Shaping a nanobody against ribosomal protein uL29

The target is uL29, a small protein of the large ribosomal subunit, here from the PVC group of bacteria. Its site is a helical surface that mixes charged and hydrophobic side chains.

Target sequence: MLKASELKNQSTEELEGMYEDLCRDIFELTSELRVSRKLEKPHELKEKKKDRARILTVLRQKSDEGSTK

Starting nanobody: QVQLQESGGGLVQPGGSLRLSCAASGRTSGIYAMSWFRQAPGKEREFVAVAFRRRGEPFYADSVQGRFTVSRDDAKNTVYLQMNSLKPEDTAVYYCAIQNLYEKDPDKYYWGQGTQVTVSS

Modelled complex:
Amino acid sequence: MLKASELKNQSTEELEGMYEDLCRDIFELTSELRVSRKLEKPHELKEKKKDRARILTVLRQKSDEGSTK
Amino acid sequence: QVQLQESGGGLVQPGGSLRLSCAASGRTSGIYAMSWFRQAPGKEREFVAVAFRRRGEPFYADSVQGRFTVSRDDAKNTVYLQMNSLKPEDTAVYYCAIQNLYEKDPDKYYWGQGTQVTVSS
Repeated sequence: MLKASELKNQSTEELEGMYEDLCRDIFELTSELRVSRKLEKPHELKEKKKDRARILTVLRQKSDEGSTK
Repeated sequence: QVQLQESGGGLVQPGGSLRLSCAASGRTSGIYAMSWFRQAPGKEREFVAVAFRRRGEPFYADSVQGRFTVSRDDAKNTVYLQMNSLKPEDTAVYYCAIQNLYEKDPDKYYWGQGTQVTVSS
């Protein structure tokens, strides 16, 4: 579980890397669900989606700060 | 608006090879993943391969592992699927799909129109 305050100190490149890692994890869990119609750890998918959303929010905030116009 | 153009499909004999291409144009900023899916008649669309922009490590469905290779040319916003040792079970419409960091739903796929691959004697 990631907090926005912890993410703010990371660079855009680090955050995008973490974002891609989470997308890969979510992709794998979603594929498992499609194939076997069950997840062994269903909360893991939900938590990863929440963490990804937090990262995306921080990325958008950094983009807004860099684009004052 | 992103636009995806697939090409390279066709009819091939078992054991043969094909190379599919998909070029992205228009709103391409933020594309982090380019994927291939396929759909055979009467079946659900299934994942084939994905190439992520940052890692360069592709990921494959078990059914194609070792036979198919996905790669990207980032300068051209193009993804490729090299399909070797083709089998009749690979017959399907192959779809290119992309995902973008800056979309409201980062899981949302934007799909191409598909290209037919037929593996038959």

Numbering is sequential along each chain rather than by an antibody scheme. Every structure and every effect on binding here is a computed prediction, not a measurement. Each step alters the current lead, initially the starting nanobody.

The first step combines S35->E, R55->K, E103->L and D107->W. Binder S35, in CDR1, has no steady contact; R55, in CDR2, pairs with target D21; and in CDR3, E103 makes a backbone hydrogen bond to target R60 and D107 pairs with R52. In this variant, predicted recognition of the target is poorer. It has no reliable pose, so losing the salt bridge to R52 is only one possible cause.

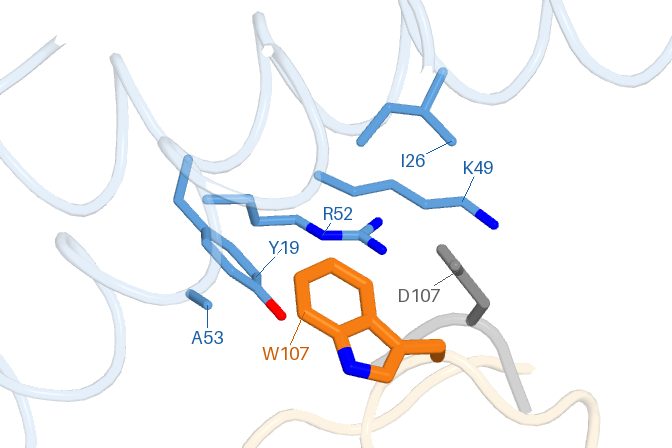
D107->W overlaid on the earlier pose near target Y19, I26, K49 and R52, with the old side chain gray, the new one orange and target residues blue. Dashes in these pictures mark polar contacts in a single prediction; some don't hold up in repeat predictions, and the text doesn't count them.

Next come G56->P in CDR2 and Y109->N in CDR3. The glycine has no steady contact, and the tyrosine only grazes target F27. With these substitutions, predicted affinity rises, and the variant becomes the current lead. Neither new residue holds the target, but the pose shifts: binder A33, V50 and F52 gather against F27, while R54 loses some of its contact with target G17 and E20. A stiffer loop or the removal of a bulky ring could allow this reseating.

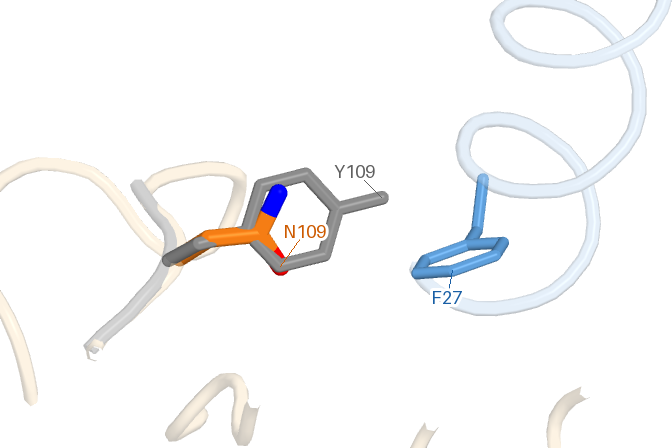
Y109->N and target F27, with the old binder overlaid on the new pose.

N109->K then replaces an asparagine that makes no steady contact. It is expected to raise affinity, and is carried forward. The lysine lies against target F27, as binder S35 now does too. Its long hydrocarbon stem probably reaches a ring that asparagine cannot.

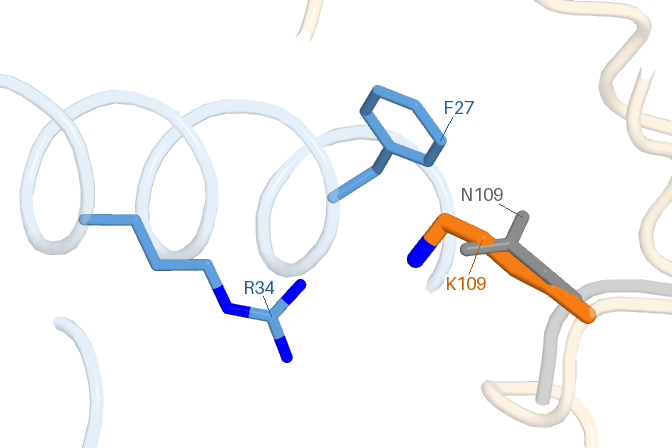
N109->K with target F27 and R34.

The following step pairs S35->L with L101->Y. The serine touches target F27, and the CDR3 leucine rests against Y19, E20 and C23. Due to these substitutions, the modelled interaction is undermined. L35 still meets F27, but Y101 now contacts target E16, Y19, L59 and R60, and in the shifted pose binder R53 loses its salt bridge to E20. Either larger side chain may be displacing the binder.

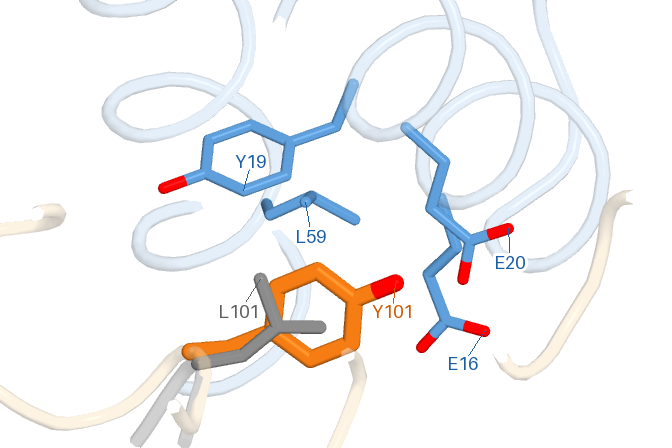
L101->Y with target E16, Y19, E20 and L59, the old binder overlaid on the new pose.

A33->W and F59->N alter a CDR1 alanine that brushes target F27 and a CDR2 phenylalanine lying against E28. If tested, this variant should come out far behind the current lead. No dependable pose emerges. Tryptophan may crowd the space around F27, though its effect cannot be separated from the loss of the ring at 59.

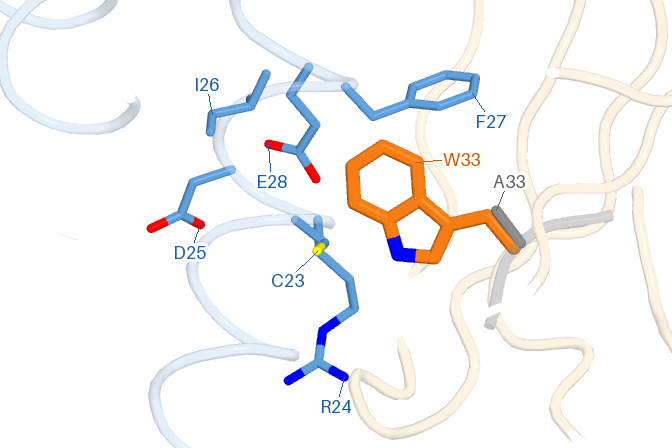
A33->W overlaid on the earlier pose beside target C23 through E28.

F52->L, Q99->I, L101->K and P106->Q arrive together. Binder F52 spans target R24, F27 and E28, while in CDR3, Q99 touches F27, L101 covers Y19, E20 and C23, and P106 meets C23. In predicted binding, the advantage goes to the current lead by a wide margin. The variant cannot be placed with confidence. Polar groups at 101 and 106 plausibly suit the patch around Y19 and C23 poorly, but no single cause is isolated.

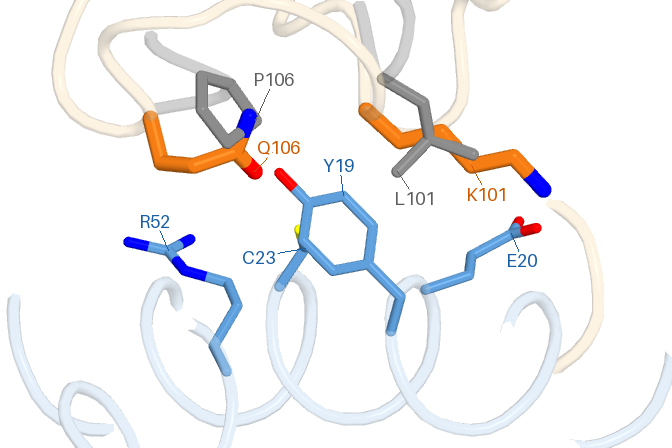
L101->K and P106->Q overlaid on the earlier pose near target Y19, E20, C23 and R52.

F52->L is then made alone, replacing the CDR2 ring that spans target R24, F27 and E28. In this variant, computed recognition is far poorer. Leucine keeps only R24, binder S35 leaves F27, and binder R55 and F59 let go of E28. In this pose, a branched side chain seems a poor stand-in for a flat ring.

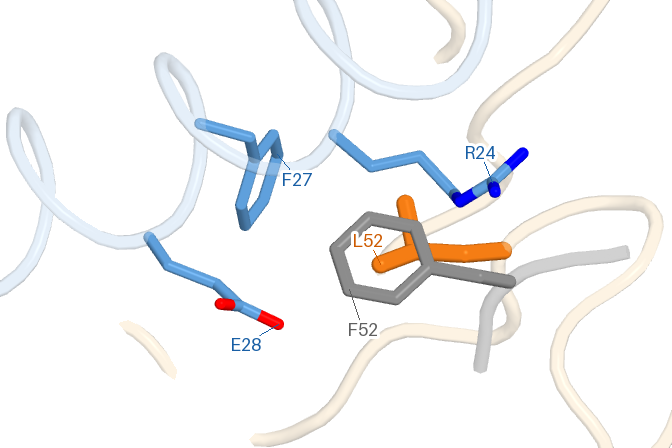
F52->L with target R24, F27 and E28.

Y32->N changes a CDR1 tyrosine that lies against target E20 and C23. With this substitution, predicted affinity falls. Asparagine touches target Y19 instead, the pose shifts, and binder R53 loses its salt bridge to E20. The broad ring probably helps keep the binder in register along the helix.

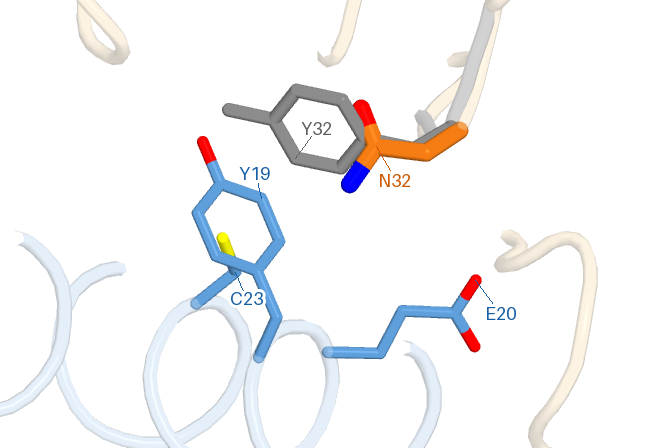
Y32->N with target Y19, E20 and C23, the old binder overlaid on the new pose.

Another step joins F52->I, R54->G, F59->M and P106->N. The two phenylalanines between them cover target R24, F27 and E28, the arginine pairs with E20, and the proline touches C23. The set is expected to lower affinity sharply. With no trustworthy pose, the likeliest reading is that too many supports change at once.

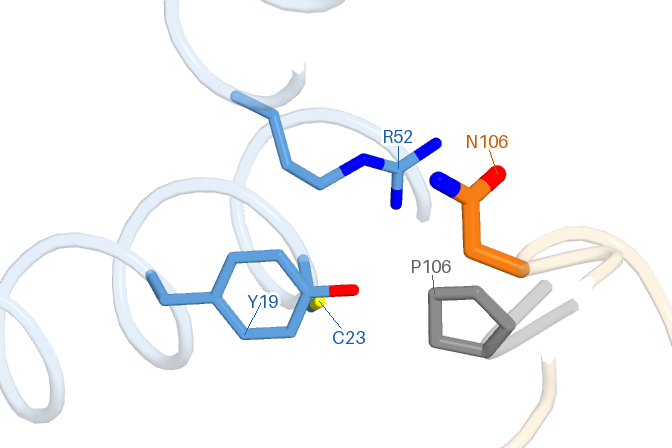
P106->N overlaid on the earlier pose near target Y19, C23 and R52.

R53->K exchanges a CDR2 arginine that lies along target E20, forms a salt bridge with it and makes a backbone hydrogen bond to R24. Due to this substitution, the predicted interaction is weakened. Lysine makes no steady contact, and binder R55 trades target D25 and E28 for D21. Positive charge alone is evidently insufficient; arginine's reach and flat, multiply hydrogen-bonding tip probably matter.

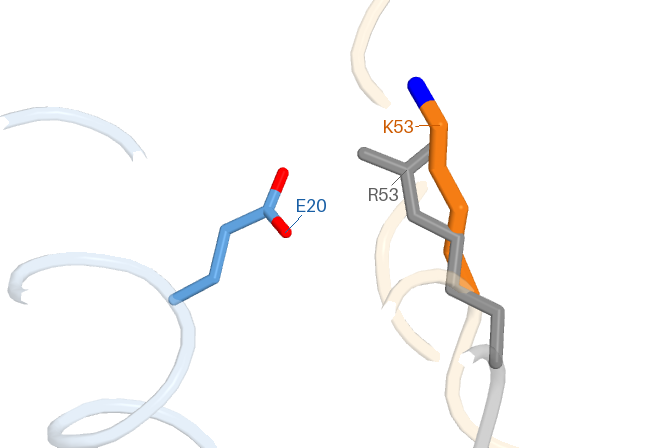
R53->K with target E20.

S35->I enlarges the serine that touches target F27. If tested, it should come out behind the current lead. Isoleucine also meets F27, but binder R53 loses its backbone bond to target R24, and R55 its salt bridge to D25. The added bulk may nudge CDR2 out of place.

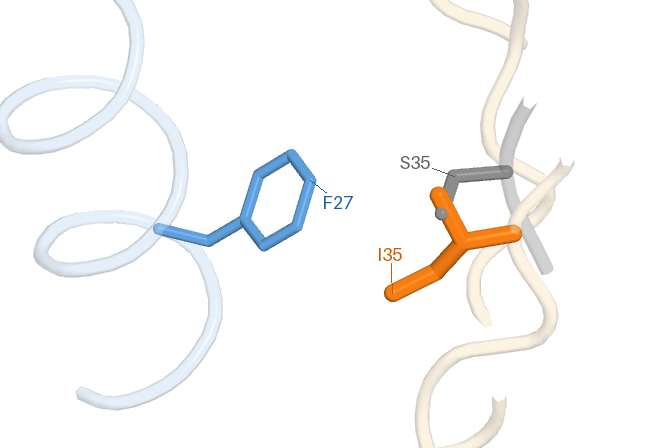
S35->I with target F27.

R54->H, P56->A, N100->D and K104->L are made together. Of the old residues, only R54 has a steady contact, a salt bridge to target E20. The predicted comparison strongly favors the current lead. H54 hydrogen-bonds to target E16 and E20, A56 meets E20 and R24, L104 bonds to R60 through backbone, and D100 stays unengaged. However, the pose shifts, and binder Y32 and R53 no longer lie against E20, nor S35 against F27. The new contacts apparently fail to repay those losses.

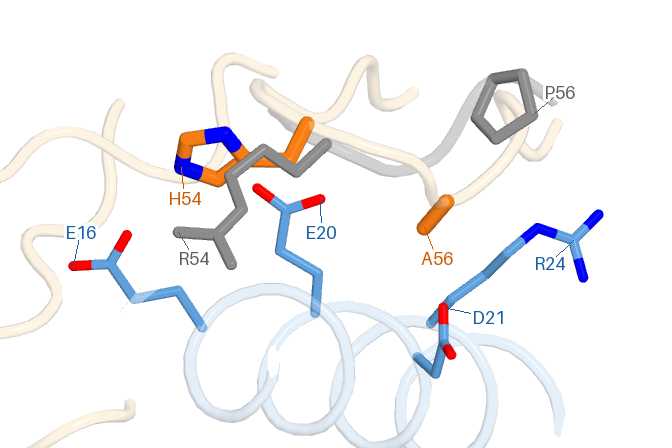
R54->H and P56->A with target E16, E20, D21 and R24, the old binder overlaid on the new pose.

F52->G removes the side chain spanning target R24, F27 and E28 altogether. In this variant, predicted recognition is about the same, and the current lead stays. The binder takes a different pose, with the glycine just skimming target E20. The contacts do not explain the tie, and it says little about what position 52 needs in the lead's pose.

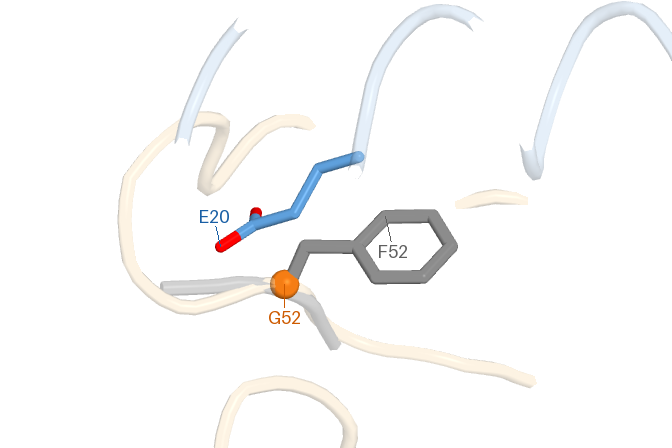
F52->G with target E20, the old binder overlaid on the new pose.

S35->T, F52->W, R55->Y and F59->L form the next step. Binder S35 touches target F27, F52 spans R24, F27 and E28, and F59 meets E28. R55 pairs with target D25 and E28 but sits against the like-charged R24. With these substitutions, predicted affinity rises, and the variant becomes the current lead. T35 keeps F27, W52 covers R24 and F27, Y55 lies against R24, and L59 scarcely reaches E28. Binder P106 also gains target R52, while R53 keeps only its salt bridge to E20. Aromatic rings suit arginine's flat, positive tip, so a broader ring and relief of charge repulsion may outweigh the lost salt bridges.

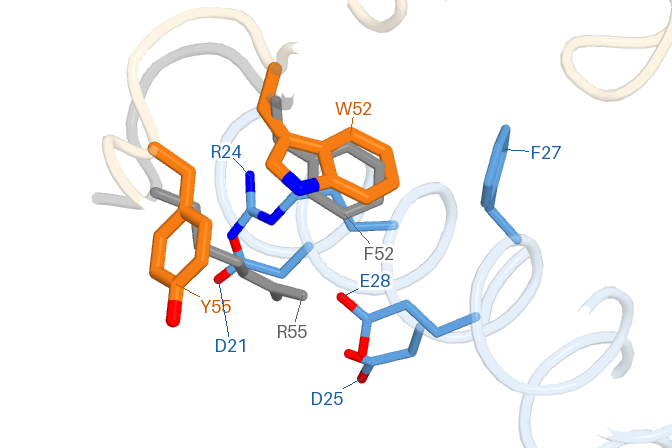
F52->W and R55->Y with target D21, R24, D25, F27 and E28.

Y32->F, V50->D, Y55->F and L59->I follow. Binder Y32 rests against target E20 and C23, V50 in CDR2 against F27 and Y55 against R24, with L59 at the fringe of E28. The combination is expected to lower affinity greatly, and it yields no credible pose. Burying aspartate's charge against F27 is the chief suspect, although the lost tyrosine hydroxyls could contribute.

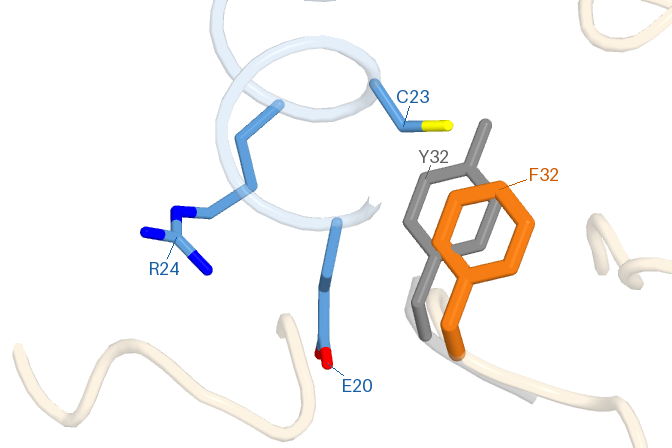
Y32->F overlaid on the earlier pose near target E20, C23 and R24.

W52->F and Y55->R restore two earlier residues, replacing the rings that meet target R24 and, at 52, also F27. Due to this reversal, the modelled interaction is undermined. F52 touches the same residues as tryptophan, while R55 again brings positive charge close to R24. Since T35 and L59 remain, the result supports a benefit from W52 and Y55 as a pair, without dividing the credit.

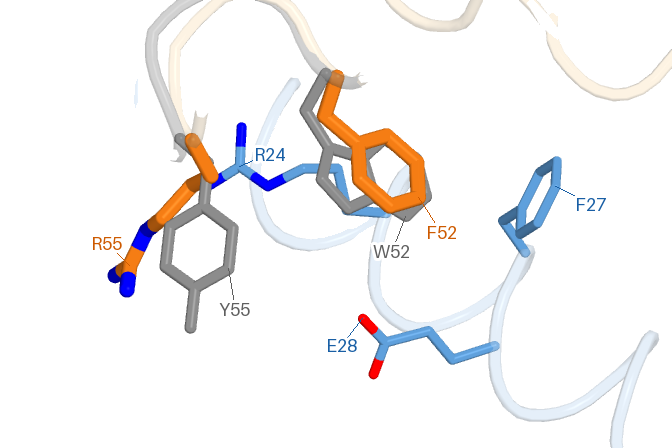
W52->F and Y55->R with target R24, F27 and E28.

Y32->R, R53->V, L101->I and D107->M alter both packing and charge. Binder Y32 and L101 share target E20 and C23, L101 also meets Y19, R53 pairs with E20, and D107 pairs with R52. If tested, this variant should come out far behind the current lead. In a different pose, R32 forms salt bridges with target E16 and E20, V53 hardly reaches E20, I101 meets Y19 and L56, and M107 meets R52 and L56. The new ion pairs apparently cannot replace the original ones and the packing around C23.

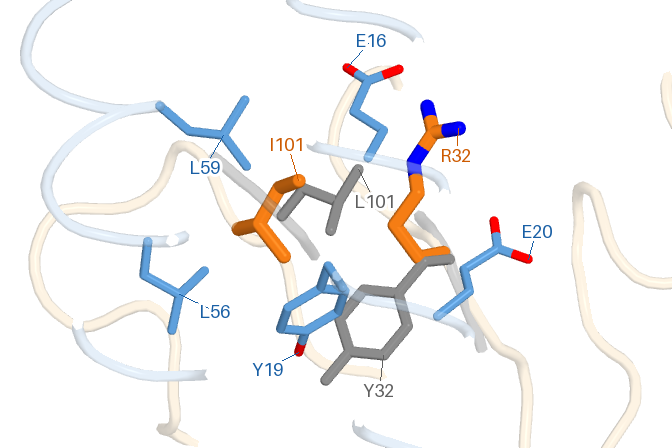
Y32->R and L101->I with target E16, Y19, E20, L56 and L59, the old binder overlaid on the new pose.

The best design overall carries S35->T, F52->W, R55->Y, G56->P, F59->L and Y109->K. It is predicted to bind far better than the starting nanobody, with moderate confidence in its interface.

Final nanobody: QVQLQESGGGLVQPGGSLRLSCAASGRTSGIYAMTWFRQAPGKEREFVAVAWRRYPEPLYADSVQGRFTVSRDDAKNTVYLQMNSLKPEDTAVYYCAIQNLYEKDPDKKYWGQGTQVTVSS

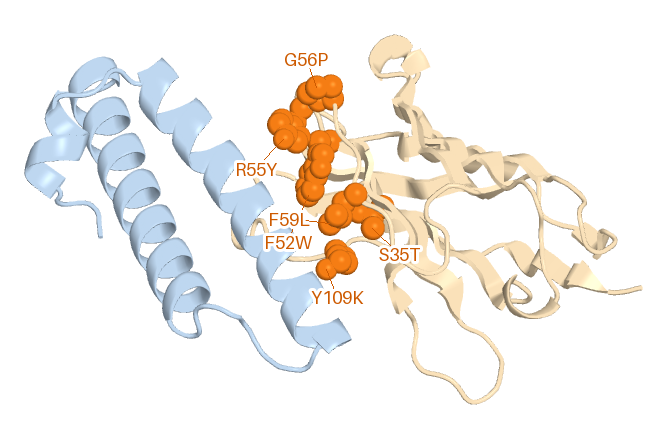
The final complex, with the target pale blue, the binder pale orange and side chains that differ from the start as orange spheres.

The predictions favor a binder that surrounds target F27 with uncharged side chains, here T35, framework F47, V50, W52 and Q99. Position 35 appears best kept small, as serine or threonine. Target R24 is best met by aromatic rings, with W52 and Y55 preferred as a pair. The patch of target Y19, E20 and C23 suits a ring at binder position 32 and compact nonpolar residues, L101 and P106. Salt bridges complete the interface, from binder R53 to target E20 and from binder D107 to target R52.

In this pose, the predictions argue against leucine at 52, lysine at 53, asparagine at 32 and isoleucine at 35. Less certainly, because the substitutions came in groups, they also discourage positive charge beside target R24, and acidic residues or bulk at position 33 near target F27.